Mutating a minibinder against the molybdopterin synthase sulfur carrier subunit

We start with a 71-residue minibinder that rests two helices and nearby loops against the strands and loops of its target, the molybdopterin synthase sulfur carrier subunit from Actinomycetes. Every structure here is computed, and every binding outcome is inferred from those structures, not measured.

Here is the target: MAEVTVRYWAGAREAAGVDEERLAADTVVEVLQALAARGGRLAEVLGRSSVLVDGRVVRDDATDLRLADGQTVEVLPPFAGG

And here is our starting design: SGYTREDKEQLVKIMVNRVKKLLRKEGIEPREASEERIEEILAYIMGDFKEIGIPVERDFVRELVKKFLKE

The predicted pose of the binder on its target:
């Protein structure tokens, strides 16, 4: 498993209550599943958010992207509709 | 939307770091890169951002990229 930093933007930052945190996971989907398991507002915002890994957009059908130690996973809610 | 001007500037910095990495992979030092090559790489990166609904103003991005690549 890789140790990554998850960084939250805008409404995701508010929902998570922190700007960033560390997490161990093998893939992007595992990160999202771990965060969604916390439930509540964070899980709702995650369902509408896009994801970057080290600045590269990860599309819905590429969530099997493997993570490496030290990578940053960015959680970005959409601009439109706040 | 919850995104501040500071957030948008940070997103552009993420794009700049990707431009630098791609140029160096081609053996080109970022501050020596042609405007044509920089524009080609940037257009590719901005296409990804548009697809996920996070539009960034082209002129705003272009100005900041030029500034940060010279540093």
């Amino acid at each position: 498993m890789a140790e990554v930093t998850v960084r939250y933007w805008a409404g995701a930052r508010e929902a998570a209550g922190v700007d960033e945190e560390r997490l161990a996971a093998d893939t992007v989907v595992e990160v999202l599943q771990a965060l969604a398991a916390r439930g509540g507002r964070l899980a709702e915002v995650l369902g509408r958010s896009s994801v970057l890994v080290d600045g590269r957009v990860v599309r819905d059908d590429a969530t099997d992207l493997r993570l490496a130690d030290g990578q940053t996973v960015e959680v970005l809610p959409p601009f439109a509709g706040g | 939307s919850g995104y501040t001007r500071e957030d948008k500037e940070q997103l552009v910095k993420i794009m700049v770091n990707r431009v630098k990495k791609l140029l160096r992979k081609e053996g080109i030092e970022p501050r020596e890169a042609s405007e044509e090559r920089i524009e080609e790489i940037l257009a590719y990166i901005m296409g990804d951002f548009k697809e996920i609904g996070i539009p960034v103003e082209r002129d705003f991005v272009r100005e900041l990229v030029k500034k940060f690549l010279k540093e």

The binder's Y3, D7, Q10, L11 and I14 gather around target W9. From the second helix, I52 touches target S50 and V57, while salt bridges join binder D7 to target R13 and binder E51 to target R59. Each variant carries one mutation in the best design so far, which we call the incumbent.

1. We begin with Q10->R, in the first helix, where glutamine lies against target W9. Predicted binding holds steady, so we keep the starting design. Arginine still touches W9 and also reaches target R7, where like charges may cancel the value of the added contact.

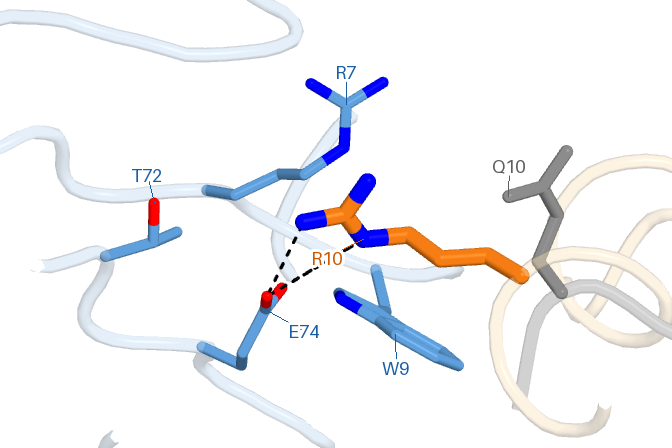
Q10->R, with the old side chain gray, the new one orange, and target R7, W9, T72 and E74 blue. The close-ups each come from a single predicted structure, whose polar contacts are dashed; some don't hold up in repeat predictions, and the text doesn't count them.

2. G2->I changes an N-terminal glycine that only grazes target A10 and R13. For predicted binding, the mutation is neutral, and we leave it behind. Isoleucine merely brushes A10, and neighboring S1 gains contacts with target G11, P77 and P78 to no evident benefit.

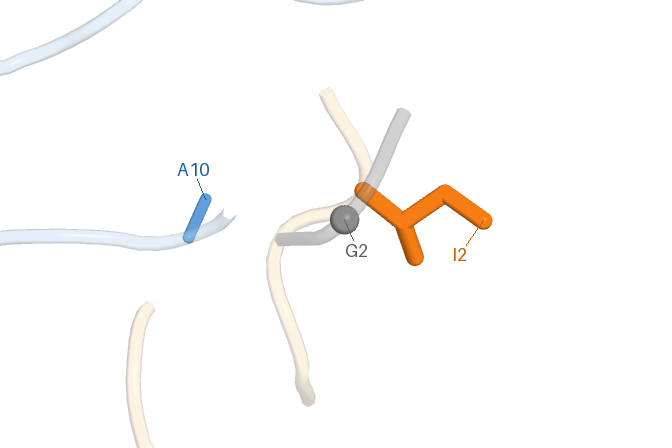
G2->I beside target A10.

3. G53->M sits in the loop after the second helix, where glycine lightly touches target F79. Modelled binding suffers. Methionine adds no firm contact, and binder I54 loses its packing against target L76 and F79. Perhaps this turn needs glycine's backbone freedom.

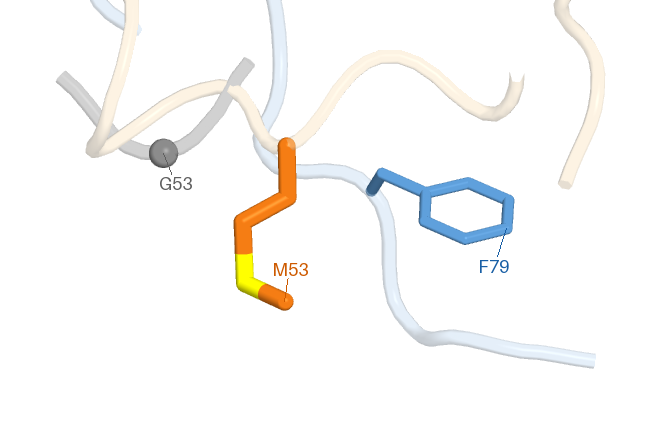
G53->M near target F79, with the old binder overlaid on the new pose.

4. I52->F replaces the second-helix isoleucine that rests on target S50 and V57. This variant is predicted to far outperform the incumbent, and takes its place. Phenylalanine keeps both contacts and adds target L52 and L76, while binder G53 gains a backbone hydrogen bond with target F79. The larger ring probably fills this hydrophobic patch better, outweighing packing lost by binder Y3, D48 and F49.

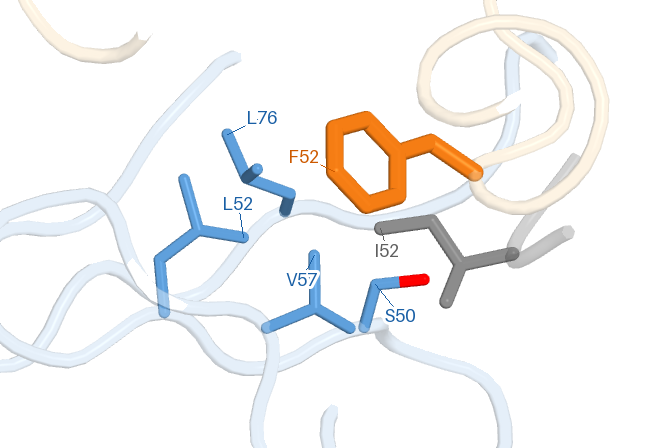
I52->F with target S50, L52, V57 and L76.

5. S1->P alters the first residue, which now skims target A10 and G11. In the model, this makes the binder far less sticky. Proline meets target E14, and binder R18 and F49 gain contacts, but F52 loses target S50, L52 and L76. That distant loss may be what matters.

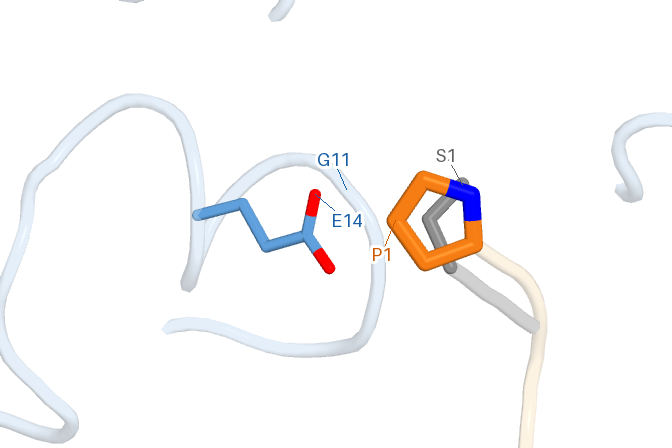
S1->P with target G11 and E14.

6. Q10->L returns us to the glutamine against target W9. Computed binding stays level, and the incumbent stands. Leucine touches W9 just as glutamine and arginine do, suggesting that quite different side chains can supply this contact.

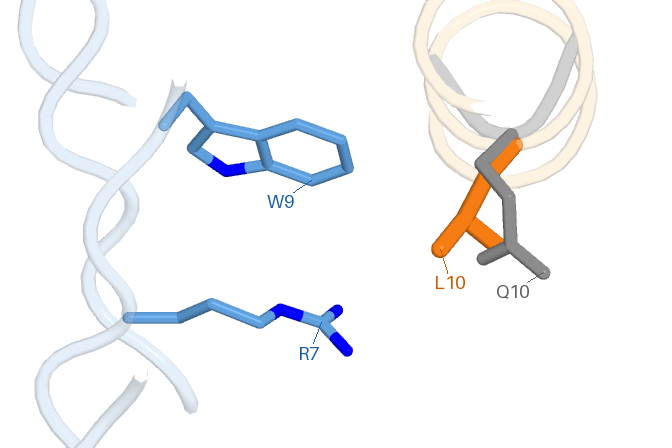
Q10->L with target R7 and W9.

7. E51->M changes the second-helix glutamate paired with target R59. For predicted binding, this is strongly detrimental. Methionine hardly reaches R59, and binder F52 slips off target S50 and L52, although Y3 and F49 gain some packing. The salt bridge may help seat this helix.

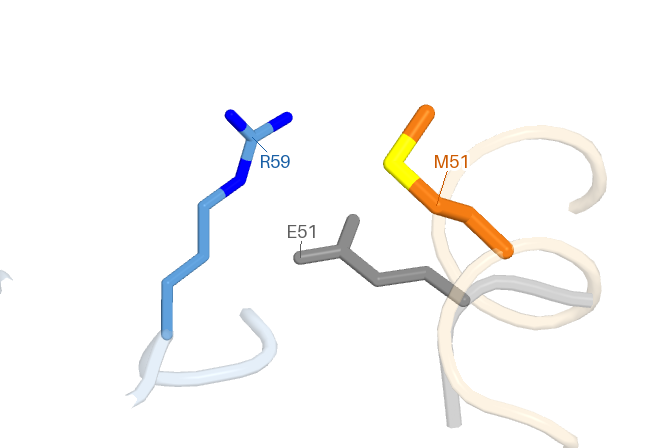
E51->M near target R59, with the old binder overlaid on the new pose.

8. D7->E lengthens the first-helix aspartate that touches target W9 and pairs with target R13. Modelled binding suffers badly. Glutamate keeps both interactions and adds a hydrogen bond to the backbone of target A10, yet binder G53 loses its bond to target F79. Possibly the extra carbon nudges the binder out of register.

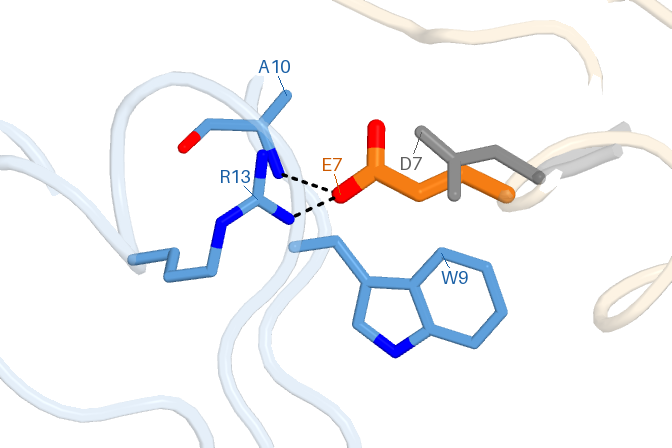
D7->E with target W9, A10 and R13.

9. R18->Y replaces a first-helix arginine lying against target G55 and R56. The variant outperforms the incumbent in predicted binding, so we carry Y18 forward alongside F52. Tyrosine packs against the same two residues, though binder Y3 loses target L76. The likely gain is keeping that packing without holding a positive charge beside target R56.

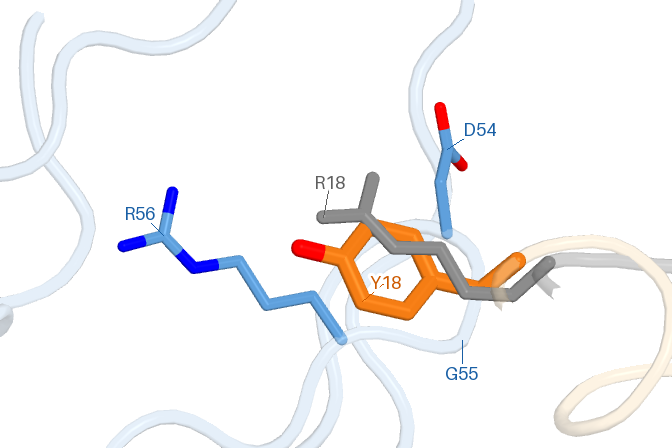
R18->Y with target D54, G55 and R56.

10. P55->E changes a loop proline resting on target F79. The modelled binder is about as sticky as before, so proline stays. Glutamate only grazes target G81, but binder Y3 picks up target L76 and F79, which may compensate.

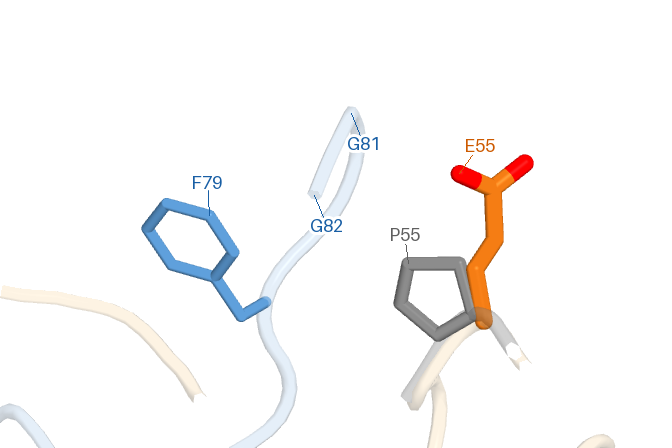
P55->E with target F79, G81 and G82.

11. L11->M swaps the first-helix leucine that spans target W9 and L76. Predicted binding deteriorates against the incumbent. Methionine touches the same pair, so the contacts do not explain the result. Leucine's branched, less flexible shape may simply fit better.

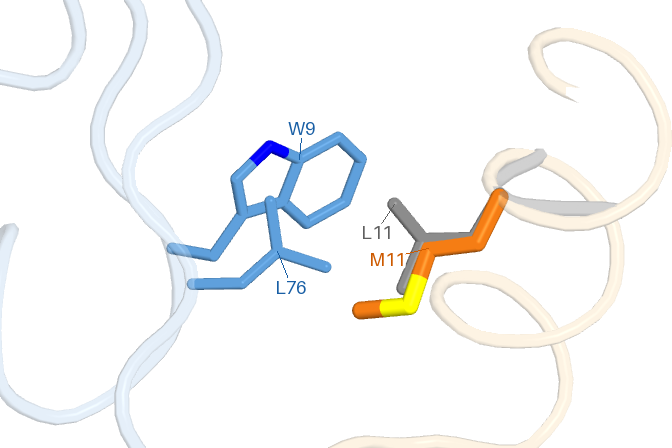
L11->M with target W9 and L76.

12. I14->Q, one helical turn along, replaces an isoleucine packed against target W9. The computed effect on binding is strongly detrimental. Glutamine leaves W9 to touch target E74 and form a hydrogen bond with it. That polar bond apparently cannot repay the loss of hydrophobic cover on the tryptophan.

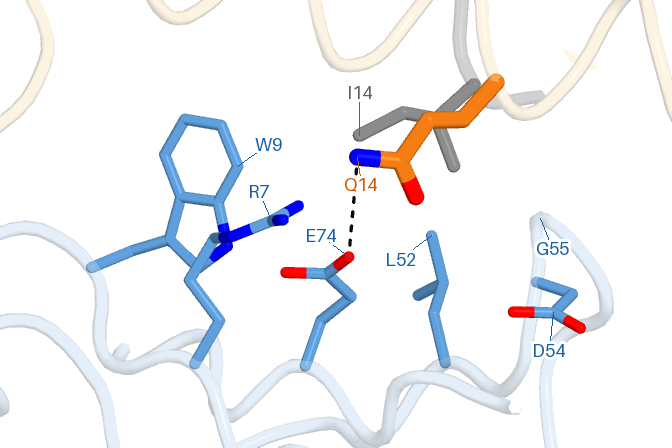
I14->Q with target R7, W9, L52, D54, G55 and E74.

13. E51->P revisits the glutamate that pairs with target R59. Predicted binding suffers greatly. Proline makes no stable target contact, the binder shifts, and its G53 loses the bond to target F79. Proline may strain the helix, but methionine also fares poorly here, pointing to the missing salt bridge as a shared cause.

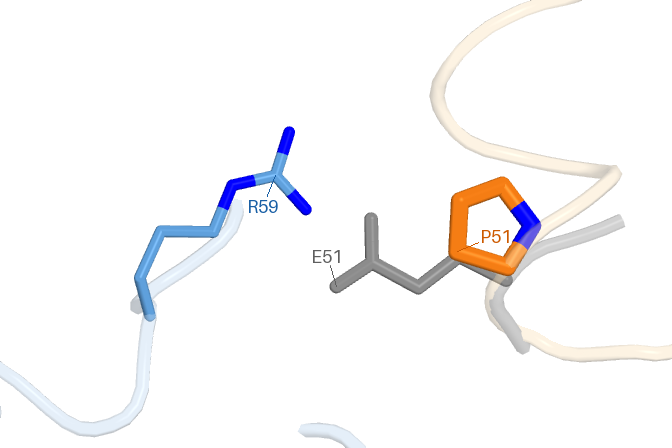
E51->P with target R59.

14. D7->T changes the aspartate that meets target W9 and R13. This variant is expected to bind less well than the incumbent. Threonine keeps the W9 contact but gives up the salt bridge. Since glutamate keeps the charge and also loses ground, both charge and length seem to matter.

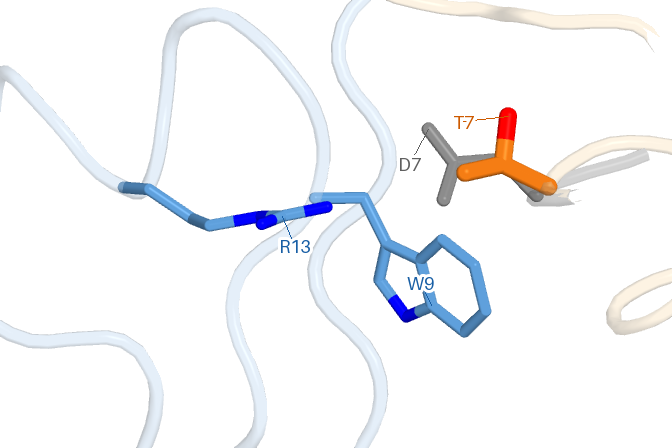
D7->T with target W9 and R13.

15. L11->R takes us back to the leucine on target W9 and L76. The prediction is a far less sticky binder. No reliable pose emerges, so we cannot describe new contacts. A long, charged side chain probably has no place against these hydrophobic residues.

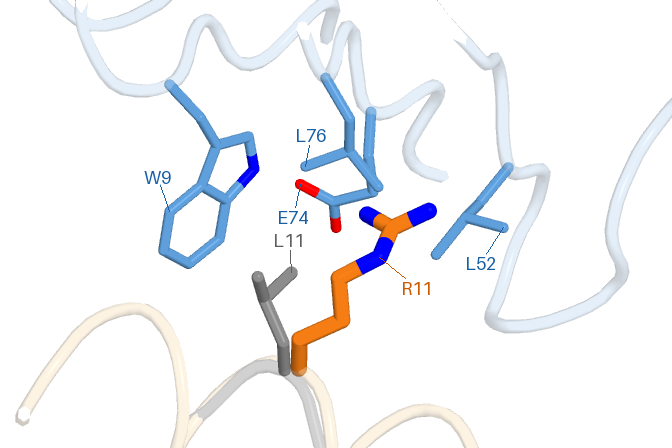
L11->R overlaid on the earlier design's pose, with target W9, L52, E74 and L76.

16. I54->V shortens a loop isoleucine that only brushes target L76 and P77. Modelled binding declines. Valine skims target P77 and F79, and binder Y3 regains target L76. These small changes offer no clear explanation.

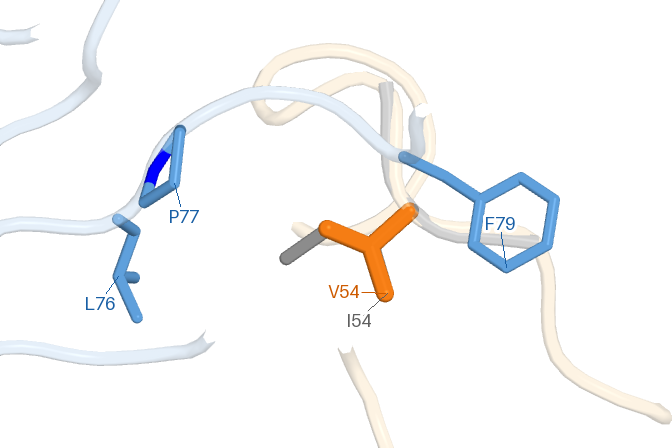
I54->V with target L76, P77 and F79.

17. G53->Y replaces the loop glycine whose backbone bonds to that of target F79. For predicted binding, this is highly detrimental. The bond disappears, and tyrosine only grazes F79. Methionine is unfavorable here even before that bond forms, so the loop probably depends on glycine's small size or flexibility.

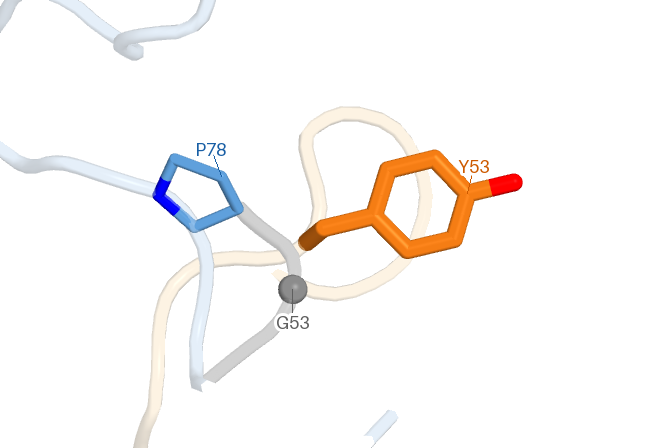
G53->Y with target P78.

Our best design is therefore I52->F + R18->Y, predicted to bind far better than the start, with a confidently modelled interface. Its sequence is: SGYTREDKEQLVKIMVNYVKKLLRKEGIEPREASEERIEEILAYIMGDFKEFGIPVERDFVRELVKKFLKE

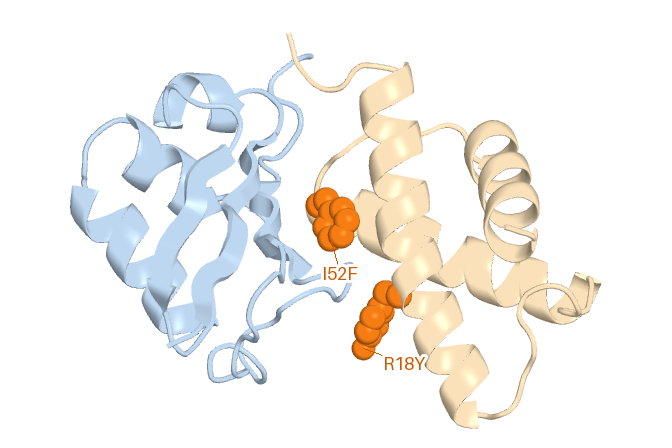
The final complex, with the target pale blue, the binder pale orange, and the side chains of I52->F + R18->Y as orange spheres.

So what does this target want? The predictions favor well-fitted hydrophobic side chains in two adjoining places. Binder L11 and I14, joined by Y3, cover target W9, while an aromatic ring at binder position 52 spans target S50, L52, V57 and L76. Around that core, they favor residues suited to the target's arginines: a short aspartate at binder position 7 for R13, glutamate at 51 for R59, and an uncharged tyrosine at 18 beside R56. In the binder's loop, they favor glycine at 53, bonded to the backbone of target F79, and isoleucine over valine at 54.

Binder positions 2, 10 and 55 tolerate the substitutions tried. The predictions argue against methionine or arginine at 11, polar glutamine at 14, proline at 1, a bulky side chain at 53, and removing the negative charge at 7 or 51. They also favor judging the interface as a whole, because a mutation that gains a contact locally can cost one somewhere else.